Substitutions in a minibinder against exodeoxyribonuclease 10

The target is exodeoxyribonuclease 10 from Eubacteriales, or possibly one domain of it: MNYVALDFETANHSRASICSVGIAVVENGNIVERESWLVRPPDLYFHPFFTRIHGITAEDVIDKPDFKELWHSTLKDYLIGKTVIAHNAAFDINVLRNTLNQYLIPHPRLTYQCSVVIAKKTWPGLGSYKLNNLAKRFGISFKHHDAAEDALACAKIVLEAGVTLGTRSFNELVNKLYINVKDFAI

The starting design is a 69-residue minibinder: QNVKEKIIKYEGLDYLLVRENGIFMMFSSDSEDGIDDEDITDYKKAARLYGKFYKVPESILAKVFKSLQ

Modelled complex:
Amino acid sequence: MNYVALDFETANHSRASICSVGIAVVENGNIVERESWLVRPPDLYFHPFFTRIHGITAEDVIDKPDFKELWHSTLKDYLIGKTVIAHNAAFDINVLRNTLNQYLIPHPRLTYQCSVVIAKKTWPGLGSYKLNNLAKRFGISFKHHDAAEDALACAKIVLEAGVTLGTRSFNELVNKLYINVKDFAI
Amino acid sequence: QNVKEKIIKYEGLDYLLVRENGIFMMFSSDSEDGIDDEDITDYKKAARLYGKFYKVPESILAKVFKSLQ
């Protein structure tokens, strides 16, 4: 099992308004790293609806790198050439694409899949596939709406799917579920 | 800056409904989840897809999304 779980928090409805990034790195079935960064979005408009969710304000990020700086210095090395997992990945992948486009950064080669899709195929018929409800079901404690904690919970849910299915690799997992990873580039 | 939006409450959660540049979006107070790969420009389609995704009645969403046009 080798993949990177990814979570974004956004300042407002803009798909390019990232204010926090969280990752959890899984190597050989083990979480070997977790990290988060606060990010200064292109403008400092924090919509109260989103701040209520994640607690991040303009004051928290005014002195932080923007996404272009974070990408080139650090984040790209976690993601390029990797399998990326996100909980409801359509959102995070669209946020990443639009943010890269806004900063005129070429789309990297990576593959991705959704942990909700994996969970629904592994454990059909649950009442909820929301991150906090799945985490509670598997005894995973985390501080919800913290990007690093959300990425970590996401990574652990996919590890639990691997255990449930008796799979040793991410490719074996998706093959047993009759799903494919998706290409991010184009 | 031509963003139109409305906040609604349903079953104890708040939802932000947005229209920007002809595209409809919806966010929940308990997550920032989205629908895969497609810009949704039809308010009836937005109500159907987001209603199914968030388990909010399509009729409620259709009225609100229509008002954002």

The target site offers nonpolar side chains on its helices, including Phe49, Phe50, Ile53, Phe91 and Leu131. Alongside them lie polar groups such as His13, His47, Asn88, Asn94 and His145, and the positive charges of Arg15, Arg52 and Lys130. The binder meets this surface mainly with its strands and the loop after strand 3.

All structures and outcomes here are computed, and none has been confirmed by experiment. Each trial alters the running best, initially the starting design, and is compared with it. Substitutions are always in the binder, and target residues are marked as such below.

Trial 1, p.Ser28Met in strand 3, gives a poorer predicted binder. Serine only grazes target Phe49 and Ile53, whereas methionine lies against target Lys130. A new contact need not be a useful one, and the longer side chain may be awkward to accommodate here. Ser28 stays.

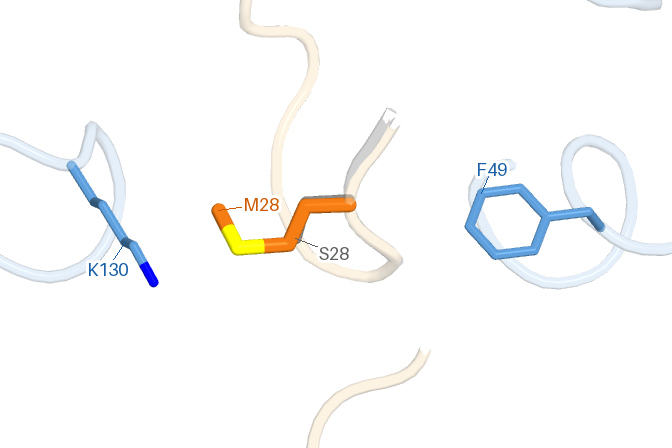
Position 28 in p.Ser28Met, with the old side chain in gray, the new one in orange, and target Phe49 and Lys130 in blue. Here and below, any dashes link polar atoms that lie close in one sampled model; a bond that most other predictions lack is treated as absent in the text.

In trial 2, p.Phe27Asp in strand 3 is predicted to destabilize the complex greatly. Phenylalanine nestles among target His13, Phe49 and Phe50. Aspartate still touches target Phe50 and forms a salt bridge with target Arg15, while binder Glu32 loses its contacts with target Phe50 and the like-charged Glu9. The ion pair apparently cannot replace a broad ring among aromatic neighbours, and Phe27 is retained.

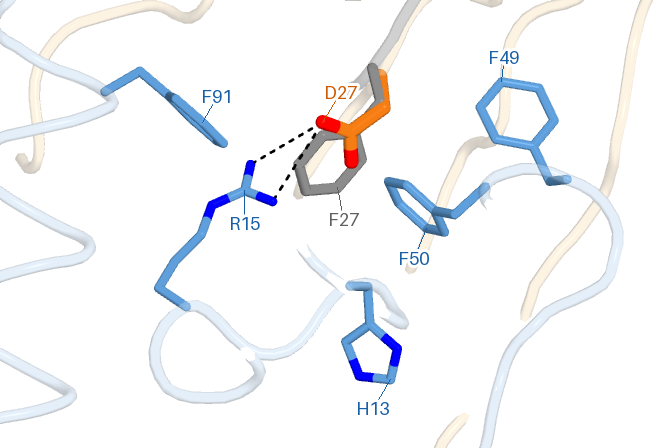
The p.Phe27Asp substitution with target His13, Arg15, Phe49, Phe50 and Phe91.

Trial 3 makes p.Tyr15Phe in strand 2, and predicted binding is about the same. Either ring just brushes target Phe49, suggesting that the tyrosine hydroxyl adds little to the interface. The starting design remains the running best.

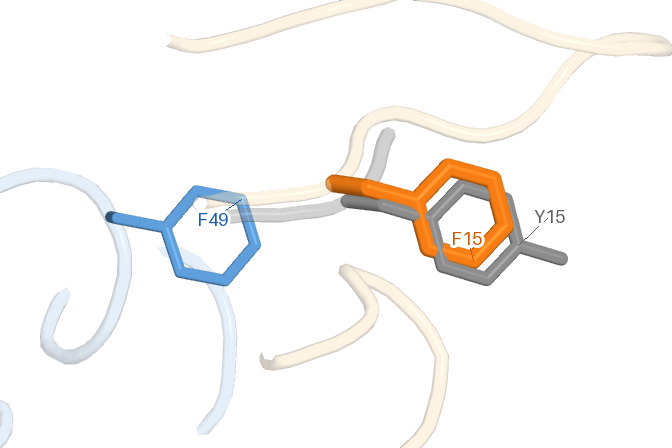
The p.Tyr15Phe substitution beside target Phe49.

Trial 4 combines p.Glu20Ser in strand 2 with p.Ser29Phe in the loop, leaving predicted stability essentially unchanged. Ser20 keeps a hydrogen bond to target His13 but loses the packing against it. Position 29 trades target Phe49 for target Arg52 and Ile53, and other packing contacts come and go. Gains and losses may cancel, and neither substitution is kept.

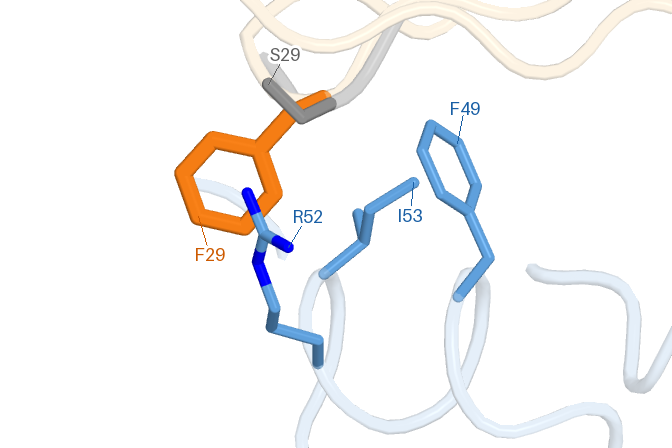
The p.Ser29Phe substitution with target Phe49, Arg52 and Ile53.

With p.Asp33Asn in the loop, trial 5 yields a better predicted binder. Aspartate hydrogen-bonds to target Asn88, while the similarly sized but neutral asparagine rests against target Phe91. Binder Ile7 also gains contact with target Phe49, and binder Glu32 leaves target Phe50. Removing a charge may help this acidic loop settle, at least in its present form. This variant becomes the running best.

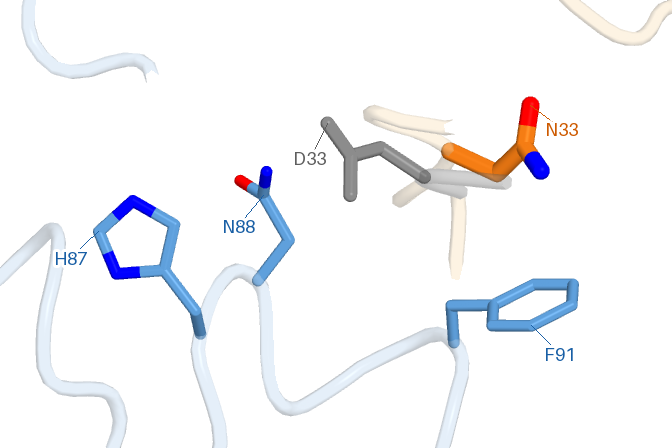
The p.Asp33Asn substitution with target His87, Asn88 and Phe91.

Trial 6 introduces p.Glu20Asp in strand 2, which is predicted to stabilize the complex. Both acids hydrogen-bond to target His13 and lie against it, so the contacts do not explain the gain. One possibility is that aspartate, shorter by a methylene group, gives up less freedom in holding the same partner. Asp20 is carried forward with Asn33.

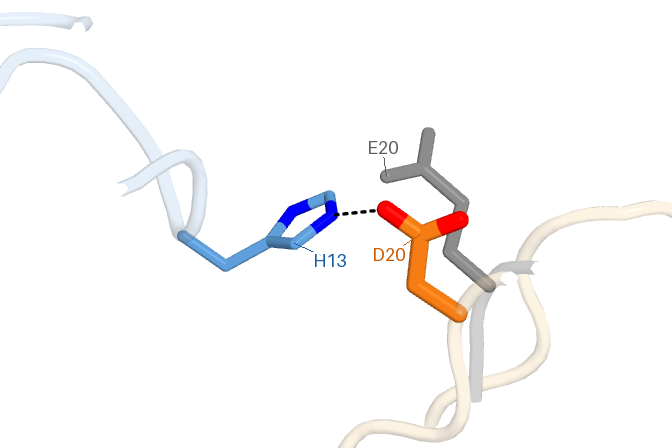
The p.Glu20Asp substitution beside target His13.

In trial 7, p.Met25Tyr in strand 3 makes no appreciable difference to predicted binding. Tyrosine preserves methionine's contact with target His13 and also reaches target Arg15. Touching more of the target brings no evident benefit here, and Met25 stays.

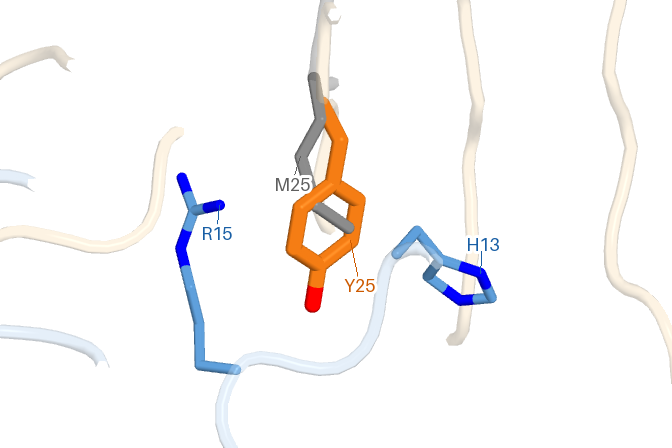
The p.Met25Tyr substitution with target His13 and Arg15.

Trial 8 pairs p.Ser31Gly with p.Ile35Asp, both in the loop, and the result is a better predicted binder. Glycine gives up serine's hydrogen bond to target His145. Ile35 has no consistent partner, but Asp35 forms a salt bridge with target Arg15, hydrogen-bonds to target Asn94, and sits against both that residue and target Phe91. Binder Phe27 also reaches target Phe91, while binder Glu5 loses its packing against target His47.

The well-partnered carboxylate is a plausible cause, though glycine may also free the backbone to adopt a more suitable shape. The trial cannot separate their contributions. Both enter the running best.

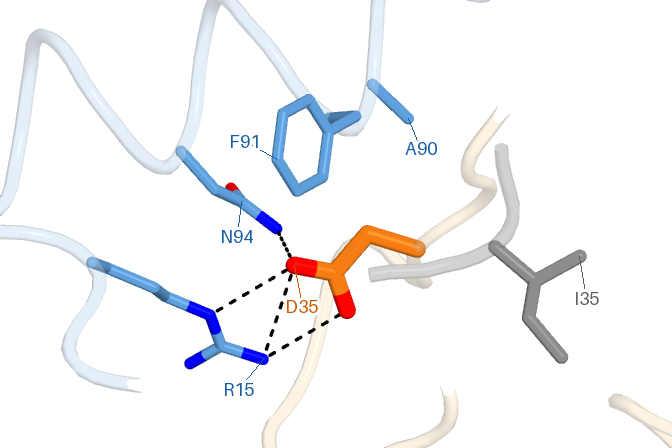
The p.Ile35Asp substitution with target Arg15, Ala90, Phe91 and Asn94.

Trial 9, p.Asp39Ile in the loop, produces a comparable predicted binder. Aspartate's salt bridge to target Arg15 disappears, and isoleucine finds no lasting contact, although binder Met25 now touches that arginine. The bridge may be dispensable because binder Asp35 already pairs with the same charge. Asp39 is retained.

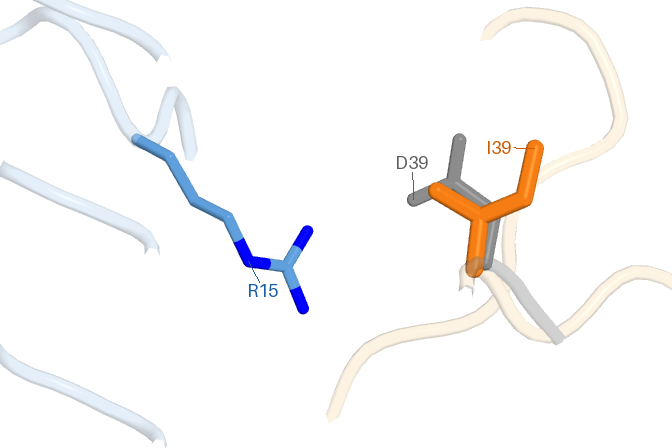
The p.Asp39Ile substitution with target Arg15.

Trial 10 brings together p.Tyr15His in strand 2 and p.Asp36Gln in the loop, and predicted stability holds level. Position 15 still only skims target Phe49. Position 36 hydrogen-bonds to target Asn94 through its backbone, which glutamine can do equally well. Binder Phe27 shifts from target Phe91 to Phe49, and binder Glu32 gains a hydrogen bond to target His144, without net benefit. Neither substitution is adopted.

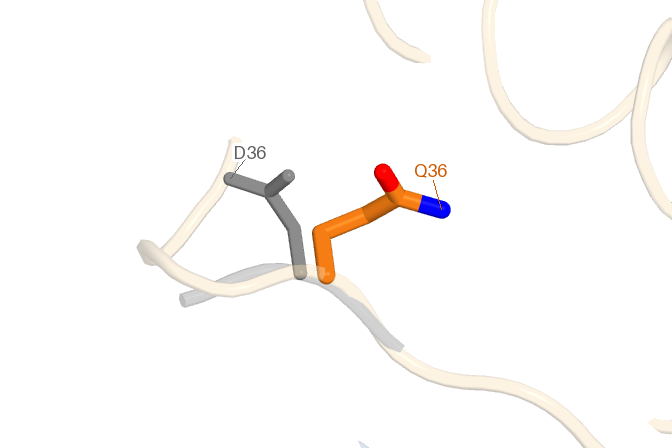
The p.Asp36Gln substitution, with no target residue near enough to be drawn.

In trial 11, p.Asp39Asn leaves predicted binding much as it is. A hydrogen bond to target Arg15 replaces the salt bridge. Together with the isoleucine variant, this suggests that the loop does not need a charge at position 39. The running best is unchanged.

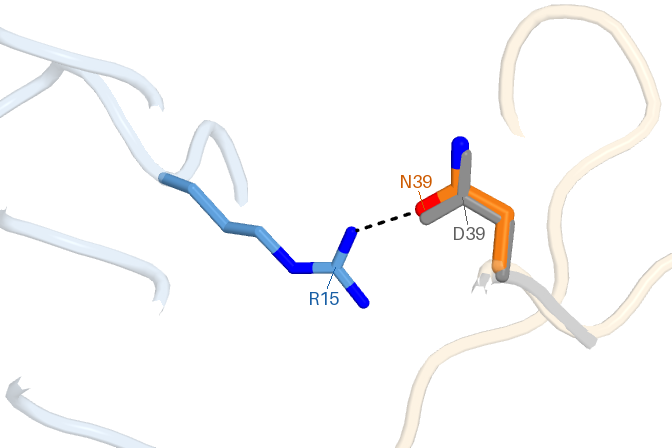
The p.Asp39Asn substitution with target Arg15.

Trial 12 makes p.Ser28Ala in strand 3 and p.Asp36Pro in the loop, a pair predicted neither to stabilize nor to destabilize the complex. Alanine, like serine, makes only glancing contact with target Phe49 and Ile53, so given the methionine result, small size may be what suits position 28. Proline preserves the backbone hydrogen bond to target Asn94. Neither is carried forward.

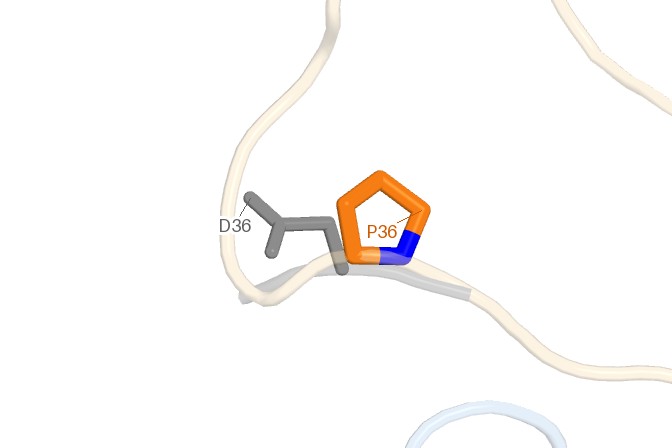
The p.Asp36Pro substitution, with no target residue within drawing range.

Trial 13 changes the loop with p.Asp30Ser and p.Glu32Leu, giving a poorer predicted binder. Ser30 keeps the backbone hydrogen bond to target His145 but loses the salt bridge to target Lys130. In the running best, Glu32 now hydrogen-bonds to target Asn88 and the backbone of target Leu131, and lies along target Lys130 and Leu131. Leucine retains only the lysine contact, and binder Phe27 also loses target Phe91.

This polar, positively charged patch probably favors acids, but the cost cannot be assigned to either substitution alone. Both acids stay.

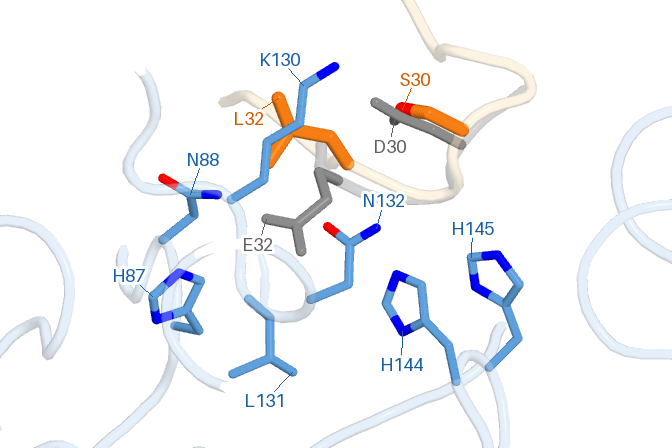
The p.Asp30Ser and p.Glu32Leu substitutions with target residues including Asn88, Lys130, Leu131 and His145.

Trial 14, p.Asn33Asp, restores the starting residue with about the same predicted binding. Either side chain now rests against target Phe91. The advantage of asparagine in trial 5 therefore seems to depend on context, since positions 20, 31 and 35 have changed in between. Asn33 remains.

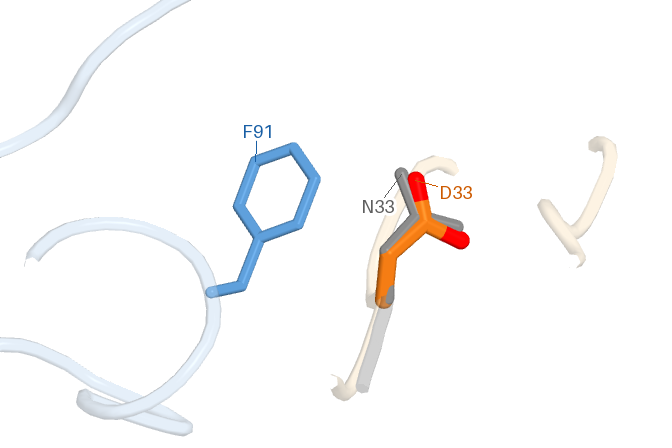
The p.Asn33Asp substitution beside target Phe91.

Trial 15 tests p.Asp36Pro alone, and the complex is predicted to be about as stable. The backbone hydrogen bond to target Asn94 again survives. Proline has no amide hydrogen to donate, which points to its carbonyl oxygen as the bonding group. The running best keeps Asp36.

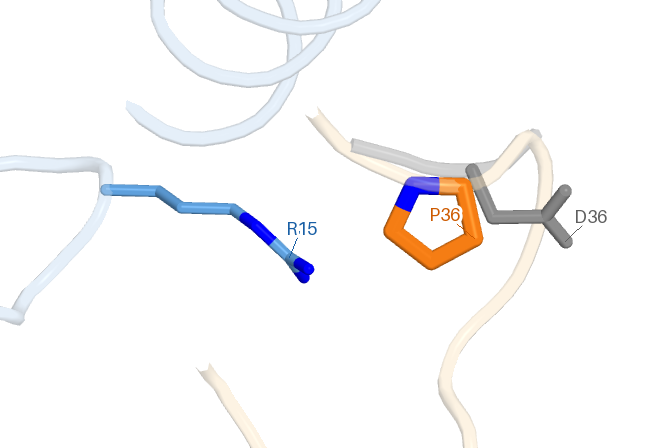
The p.Asp36Pro substitution with target Arg15.

In trial 16, p.Met25Thr and p.Phe27Ser in strand 3 are together predicted to destabilize the complex. Thr25 touches target Arg15 in place of His13. Ser27 contacts target Phe49 and Phe50 but misses target His13 and Phe91. In the loop, binder Glu32 leaves target Leu131 and binder Asp35 loses its hydrogen bond to target Asn94, although binder Asp37 gains target Ala90. Loss of the ring is a likely cause given trial 2, but threonine may contribute. Both substitutions are dropped.

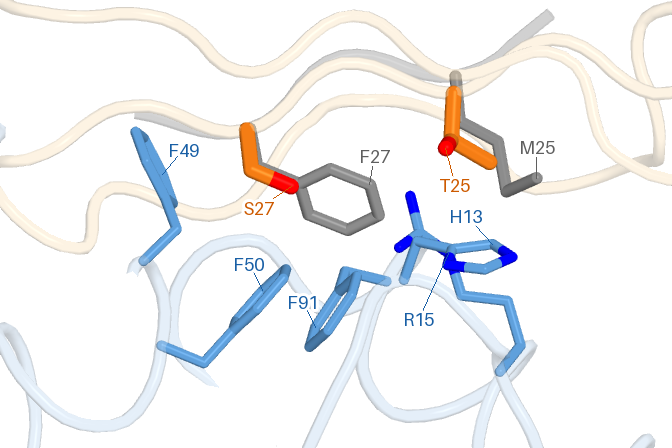
The p.Met25Thr and p.Phe27Ser substitutions with target His13, Arg15, Phe49, Phe50 and Phe91.

Trial 17 combines p.Asp14Leu in strand 2 with p.Asp36His in the loop, and predicted binding scarcely moves. Leucine forfeits a salt bridge to target Arg52, only brushing that residue and target Phe49. Histidine maintains the backbone bond to target Asn94. Unless the effects offset each other, the bridge appears to matter little. Neither is kept.

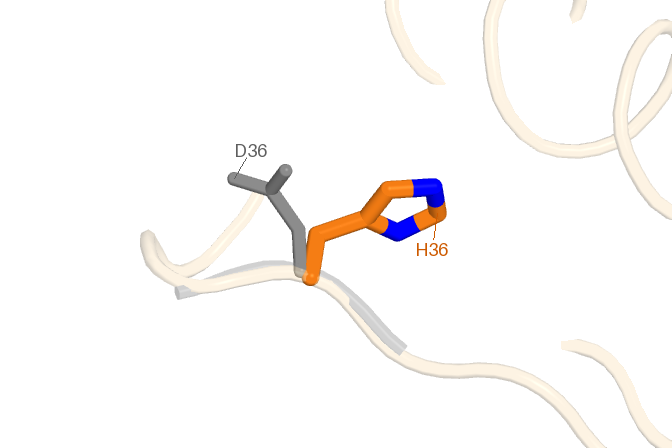
The p.Asp36His substitution, with no target residue close enough to appear.

The overall best is the trial 8 design, a far better predicted binder than the start, with a confidently modelled interface. It carries p.Glu20Asp, p.Ser31Gly, p.Asp33Asn and p.Ile35Asp: QNVKEKIIKYEGLDYLLVRDNGIFMMFSSDGENGDDDEDITDYKKAARLYGKFYKVPESILAKVFKSLQ

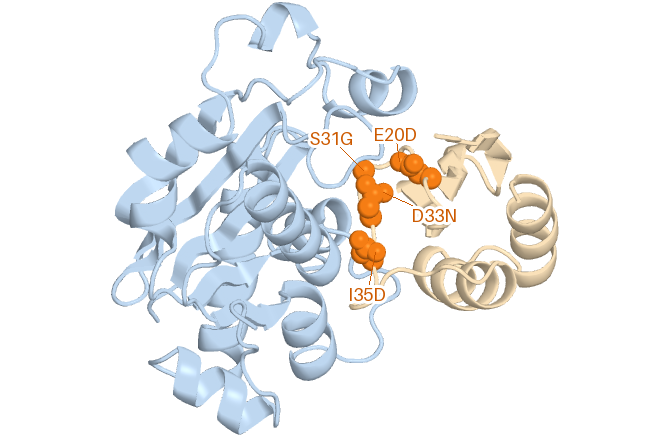
The whole final complex, with the target in pale blue, the binder in pale orange, and side chains that differ from the start as orange spheres.

The predictions favor a binder that combines nonpolar strand contacts with well-placed acids. On the strands, that means an aromatic ring at position 27 against target His13, Phe50 and Phe91, and the short acid Asp20 beside target His13. Binder Leu16 and Val18 add packing, though neither is varied. In the loop, the favored arrangement has Asp30 and Glu32 facing target Lys130, Asn88 and Leu131, and Asp35, accompanied by Gly31, engaging target Arg15 and Asn94.

Binder positions 14, 15, 36 and 39 tolerate the replacements tried, and position 33 accepts asparagine or aspartate in the final design. The changes to avoid, as modelled, are a small polar or acidic residue at 27, a long side chain such as methionine at 28, and the joint removal of the acids at 30 and 32.